Student: The target is a DUF6036 domain-containing protein from Myxococcota.

Target sequence: MTLLEQLAGIVRTLDAAGIEYGLVGGLAVAVWGAPRATQDIDLLVRPEAVDPIMAAVEPLGFRFRALPMTFRDGMQLQRVSKLDDGTLLTLDLLLVNENLESVWASRKPLEVSELDGASVWVISREALIQMKAAAGRPQDALDIQNLEEQDR

Starting binder: RVFSIERVERLLERFRERVSEKYYEALERFLEGDPDEEEIKDYLSKYFTEENYKKLIEAARKVRDYLKKYGEIDEELLSLLLSFPFPPPR

Modelled complex:
Amino acid sequence: MTLLEQLAGIVRTLDAAGIEYGLVGGLAVAVWGAPRATQDIDLLVRPEAVDPIMAAVEPLGFRFRALPMTFRDGMQLQRVSKLDDGTLLTLDLLLVNENLESVWASRKPLEVSELDGASVWVISREALIQMKAAAGRPQDALDIQNLEEQDR
Amino acid sequence: RVFSIERVERLLERFRERVSEKYYEALERFLEGDPDEEEIKDYLSKYFTEENYKKLIEAARKVRDYLKKYGEIDEELLSLLLSFPFPPPR
């Protein structure tokens, strides 16, 4: 099963449960038209949605629940993984906090042609650039450049 | 349901490029039984609150000790180990 097919299963499950989310990270870069190799699915979510999400995706095989992570900058993350054909697939739930409210508000539905036009909620291109600038890693700089070039 | 140290290392290999090479090598040595925790502690303290990194260190010790004693871990311990591929997603 491809990473995009895994995303589709998660999104369909969350939509059916009425759970809000916003796609971020490497897959969000790809959805905005700057595809690159990525192996993780990253979702921005409301803190109160974490437990419902983990319960909802457990039937999809996401049952390896990591410890809650609290970063020094205040960001919180809950990771849950699945084994897919002997390989780990990671779903990272980033919790909306005060500093991420504007990023959360930027979410928009995009139809993804690779998923037969299924809609995926994704943070705006501008918000994605903003998040990557704050993170400051070499891959983030490349993602920013590619996102700005695709916007033309 | 059970994962040998070899299988654990293969599952973690995908994360090698997401963390510093020094940290990844320190984590491998630690899981193989090395008592030296300094590089792991230094790395975790850069990213996590003190309360959080102390819990992470306790989890890492639990996984190491179990691997040393039994040569394998169950799914619950694998879940704890999956807390260690840092930094935050992009």

All structures and outcomes here are computed predictions, untested by experiment.

Will the target be bound less tightly after changing binder Asn52 to His?

Tutor: No, about equally tightly, by prediction. In helix 4, Asn hydrogen-bonds to the backbone of target Pro68 and Thr70. His keeps only the contact with target Met69, and binder Thr49 also lets go of Thr70. The contacts don't explain why this costs so little.

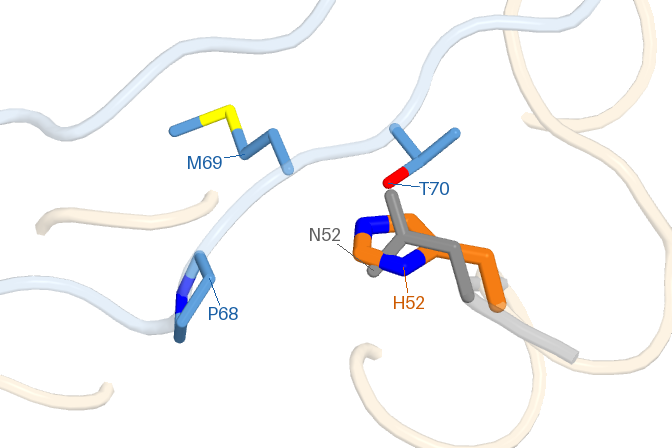
Asn52 to His near target Pro68, Met69 and Thr70, with the old side chain gray, the new orange and target residues blue. These views use one predicted model apiece and draw its polar contacts as dashes; the text goes by what most predictions agree on, which may be fewer bonds.

Student: Is Arg90 to Lys an upgrade?

Tutor: No, more of a predicted sidegrade. The binder's last residue stays positive but moves from target Ala135 to Arg137, where like charges may offset the new contact.

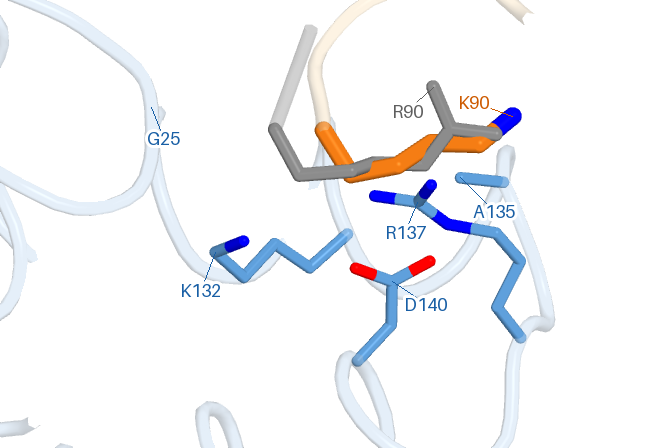
Arg90 to Lys near target Ala135 and Arg137.

Student: What is the expected effect of Arg14 to Tyr with Tyr47 to Trp?

Tutor: Little effect on binding is expected. In helix 1, position 14 trades a salt bridge with target Asp40 for contact with Leu88 and a hydrogen bond to Thr90, while binder Leu11 leaves Leu88. Trp47, like Tyr, lies against target Phe71 and pairs backbones with Arg72.

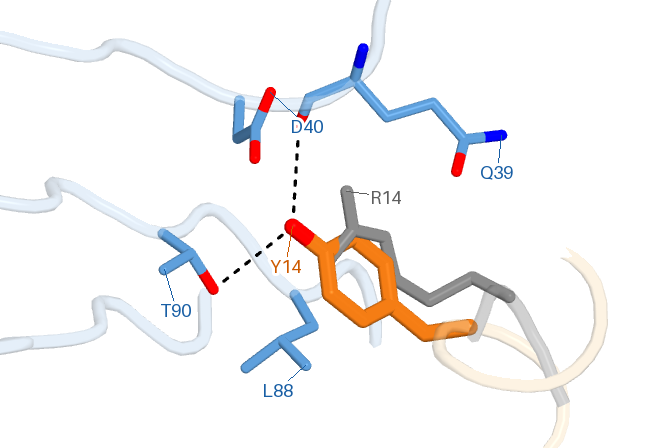
Arg14 to Tyr near target Asp40, Leu88 and Thr90.

Student: Does Phe86 to Val loosen binding?

Tutor: No, predicted binding holds about level. This loop Phe has no consistent partner, so there may be little to lose. Val meets target Arg79, and binder Leu56 reaches target Leu67.

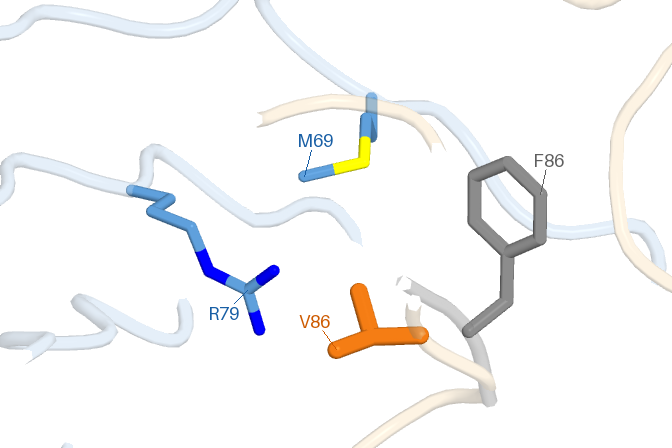
Phe86 to Val near target Met69 and Arg79.

Student: Is Ala59 to Ile an upgrade?

Tutor: No, a predicted downgrade. Ala in helix 4 only grazes target Leu67. Ile presses against it, joined by binder Lys55 and Leu56, but binder Leu80 loses it and Leu11 loses target Leu88. The added bulk may displace better packing.

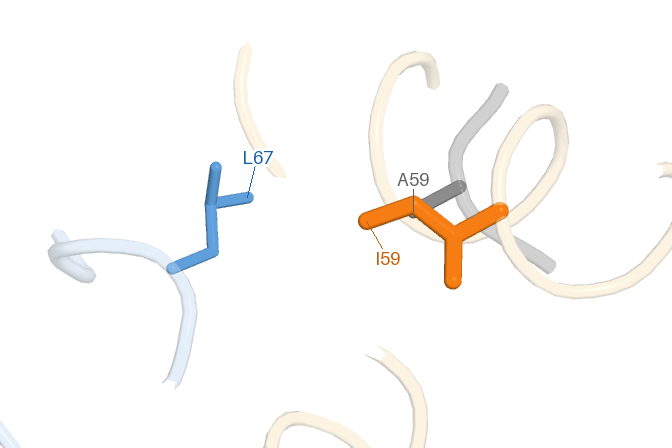
Ala59 to Ile beside target Leu67.

Student: What should Leu78 to Val do to binding?

Tutor: It is expected to make little difference. Both side chains touch target Phe64 from helix 5, so a shorter hydrophobic group seems sufficient.

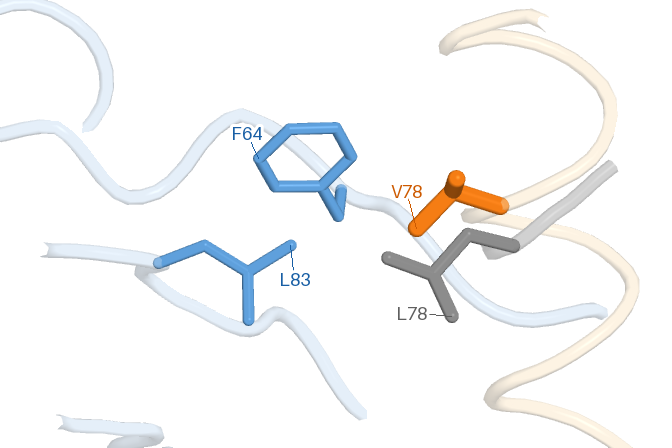
Leu78 to Val near target Phe64 and Leu83.

Student: Will the target be held less tightly after Tyr47 to Leu with Leu56 to Arg?

Tutor: Yes, less tightly in the model. Leu47 keeps the backbone bond with target Arg72 but loses Phe71. Position 56, previously just brushing target Leu67, now hydrogen-bonds to the backbone of Leu67 and Pro68, while binder Asn52 loses its Pro68 bond. Removing the ring may hurt, though either change could be responsible.

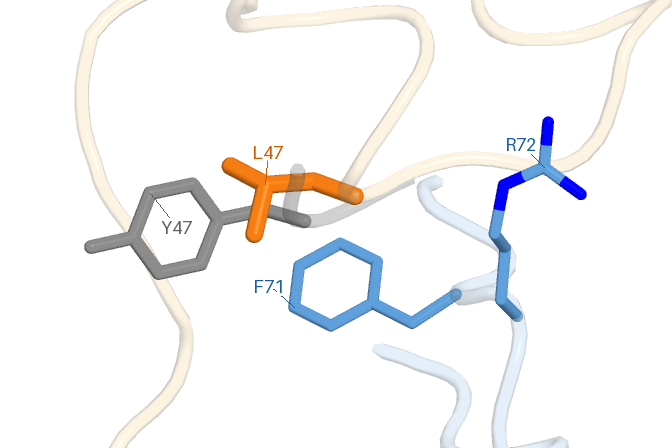
Tyr47 to Leu near target Phe71 and Arg72.

Student: Are Phe48 to Trp and Phe86 to Gln together an upgrade?

Tutor: No, a computed downgrade. In the loop after helix 3, Trp48 adds target Thr70 to the Met69 and Phe71 contacts, and Gln86 finds target Arg79. However, binder Asn52 loses its bond to target Pro68. Trp may crowd this stretch, but its effect isn't isolated.

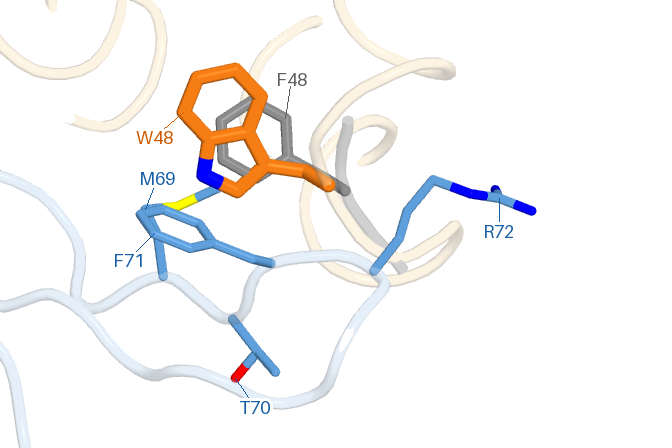
Phe48 to Trp near target Met69, Thr70 and Phe71.

Student: What do you expect from Asn52 to Phe with Ser79 to Met?

Tutor: They are expected to diminish binding. Phe52 lies along target Leu67, Pro68 and Met69, but its ring cannot supply Asn's hydrogen bonds. Met79, in helix 5, keeps target Phe64 and extends to Arg65. Either larger side chain might fit poorly.

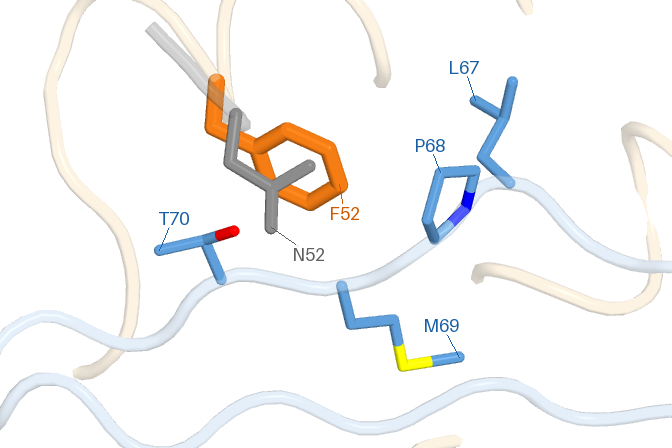
Asn52 to Phe near target Leu67, Pro68, Met69 and Thr70.

Student: Does Phe48 to Tyr weaken the hold?

Tutor: No, the predicted hold is much the same. The ring still rests against target Met69 and Phe71, and the added hydroxyl finds no partner on the target.

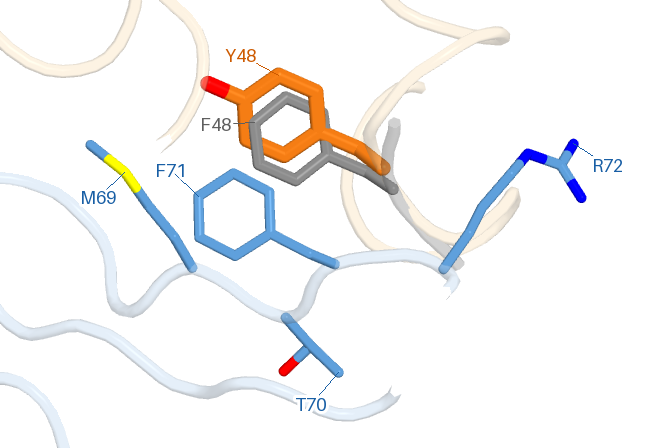
Phe48 to Tyr near target Met69 and Phe71.

Student: Is Ser79 to Val an upgrade?

Tutor: No, a large predicted downgrade. Both touch target Phe64, so the contacts alone don't explain it. Perhaps branched Val is too bulky where helix 5 approaches the target.

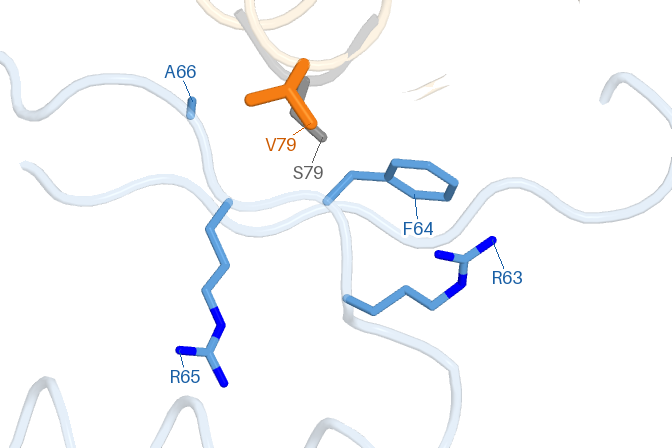
Ser79 to Val near target Phe64, Arg65 and Ala66.

Student: What is the expected effect of Ser79 to Gly?

Tutor: It is expected to enhance binding, and this variant becomes the incumbent. Where Ser leaned on target Phe64, Gly only skims Phe64, Arg65 and Ala66, and binder Leu56 gains target Leu67. Together with Val, this suggests a cramped spot where removing the side chain lets the helix settle.

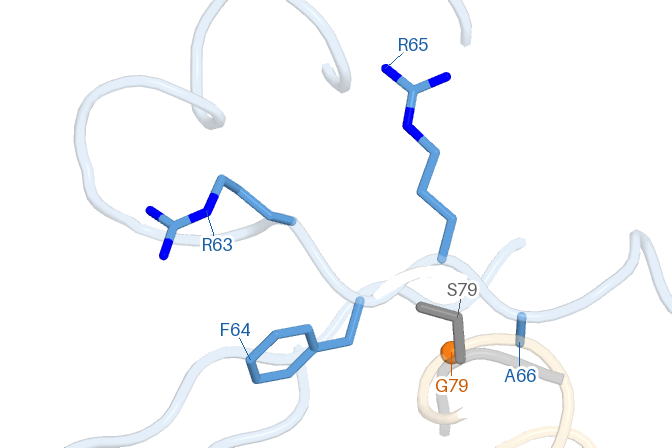
Ser79 to Gly near target Phe64, Arg65 and Ala66.

Student: With Gly79 in place, will binding be looser after Phe3 to Val?

Tutor: Yes, looser by prediction. Near the binder's N-terminus, Phe touches target Phe64 and Leu83. Val keeps neither, probably being too short to reach this hydrophobic patch.

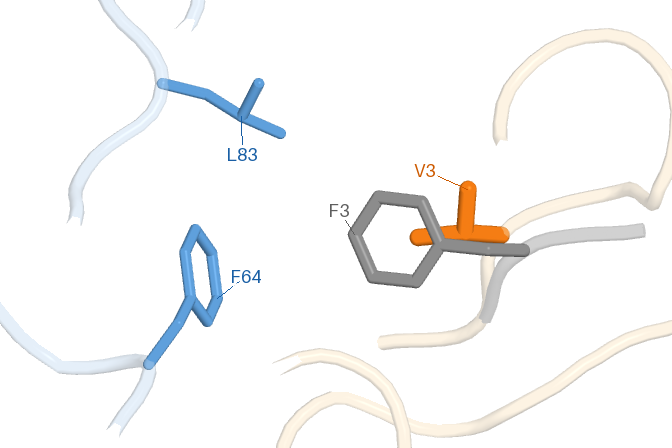
Phe3 to Val near target Phe64 and Leu83.

Student: Is Phe48 to Leu with Leu56 to His an upgrade?

Tutor: No, a modelled sidegrade. Leu48 retains target Met69 and Phe71, so a ring seems optional there. His56 keeps target Leu67 and adds a hydrogen bond to Pro68's backbone, while binder Ser83 swaps its bond to Leu67 for contact with Met69. Gains and losses may cancel.

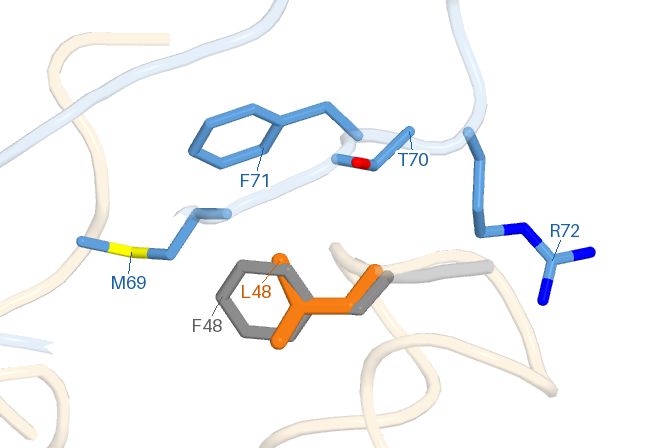
Phe48 to Leu near target Met69 and Phe71.

Student: What should Asn52 to Thr with Pro87 to Lys do?

Tutor: They are expected to enhance binding, and both pass into the new incumbent. Thr52 keeps target Met69 and the bond to Thr70's backbone, giving up Pro68. Loop residue Pro87 hardly reached target Arg79, whereas Lys forms salt bridges with target Asp40, Asp42 and Asp92. Binder Arg90 also pairs backbones with target Ala135. Matching that acidic cluster is a plausible cause, but neither change is tried alone.

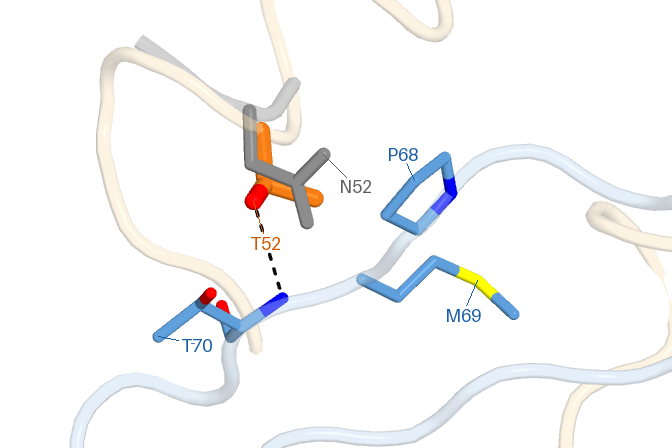
Asn52 to Thr near target Pro68, Met69 and Thr70.

Student: Will this incumbent bind less tightly after Phe3 to Leu?

Tutor: Yes, less tightly in the prediction. Leu keeps target Leu83 but misses Phe64. Elsewhere, binder Lys87 loses target Asp40 and Asp42, and binder Arg14 loses its bond to target Gln39. As with Val, a smaller side chain seems unable to span the patch.

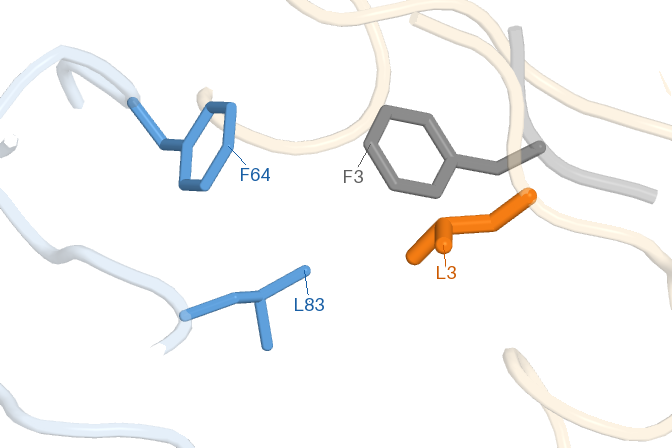
Phe3 to Leu near target Phe64 and Leu83.

Student: Is Tyr47 to Lys with Arg90 to Ala an upgrade?

Tutor: No, a predicted downgrade. Lys47 keeps the backbone pairing with target Arg72 but loses Phe71. Ala90 gives up the bond to target Ala135 and contact with Gly136, making only glancing contacts nearby. Binder Arg14 gains a salt bridge with target Asp40, apparently too little to compensate. Either change could account for the decline.

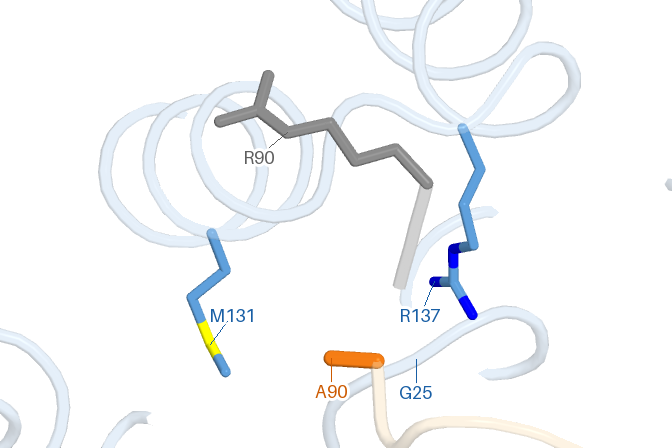
Arg90 to Ala near target Gly25, Met131 and Arg137, with the old binder laid onto the new pose.

Student: Which design is best overall?

Tutor: The incumbent carrying Asn52 to Thr, Ser79 to Gly and Pro87 to Lys. Its predicted binding is far better than the start's, and its interface is modelled with confidence.

Final binder: RVFSIERVERLLERFRERVSEKYYEALERFLEGDPDEEEIKDYLSKYFTEETYKKLIEAARKVRDYLKKYGEIDEELLGLLLSFPFKPPR

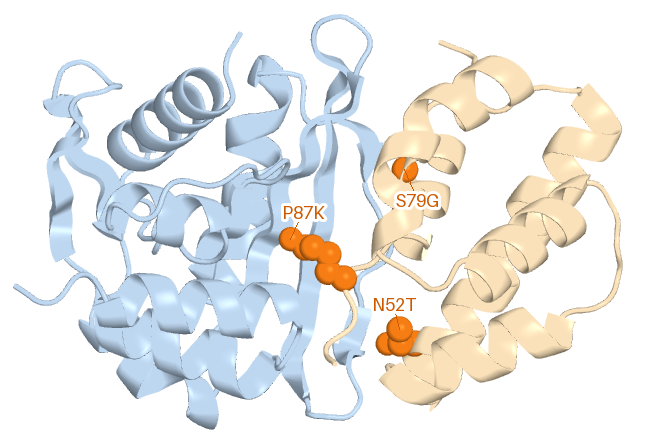
The final complex, with the target pale blue, the binder pale orange and side chains that differ from the start as orange spheres.

Student: What does this target want from a binder?

Tutor: The predictions favor hydrophobic cover for its exposed nonpolar residues. Binder Phe3 spans target Phe64 and Leu83, and Leu56 and Leu80 meet target Leu67. Against target Met69 and Phe71, binder position 48 tolerates Phe, Tyr or Leu. Position 47 seems to prefer an aromatic ring, though that evidence comes from paired changes.

They also favor Gly at binder position 79 and, as a pair, Thr52 bonding to the target's backbone with Lys87 facing its aspartates. Supporting these are backbone bonds from binder Tyr47 and Thr49 to target Arg72 and Thr70, and salt bridges from binder Arg18 and Glu75 to target Asp40 and Arg63.

The predictions argue against shrinking binder Phe3, enlarging Ala59 and, above all, putting Val at 79. Extra contacts alone are no guarantee of better predicted binding.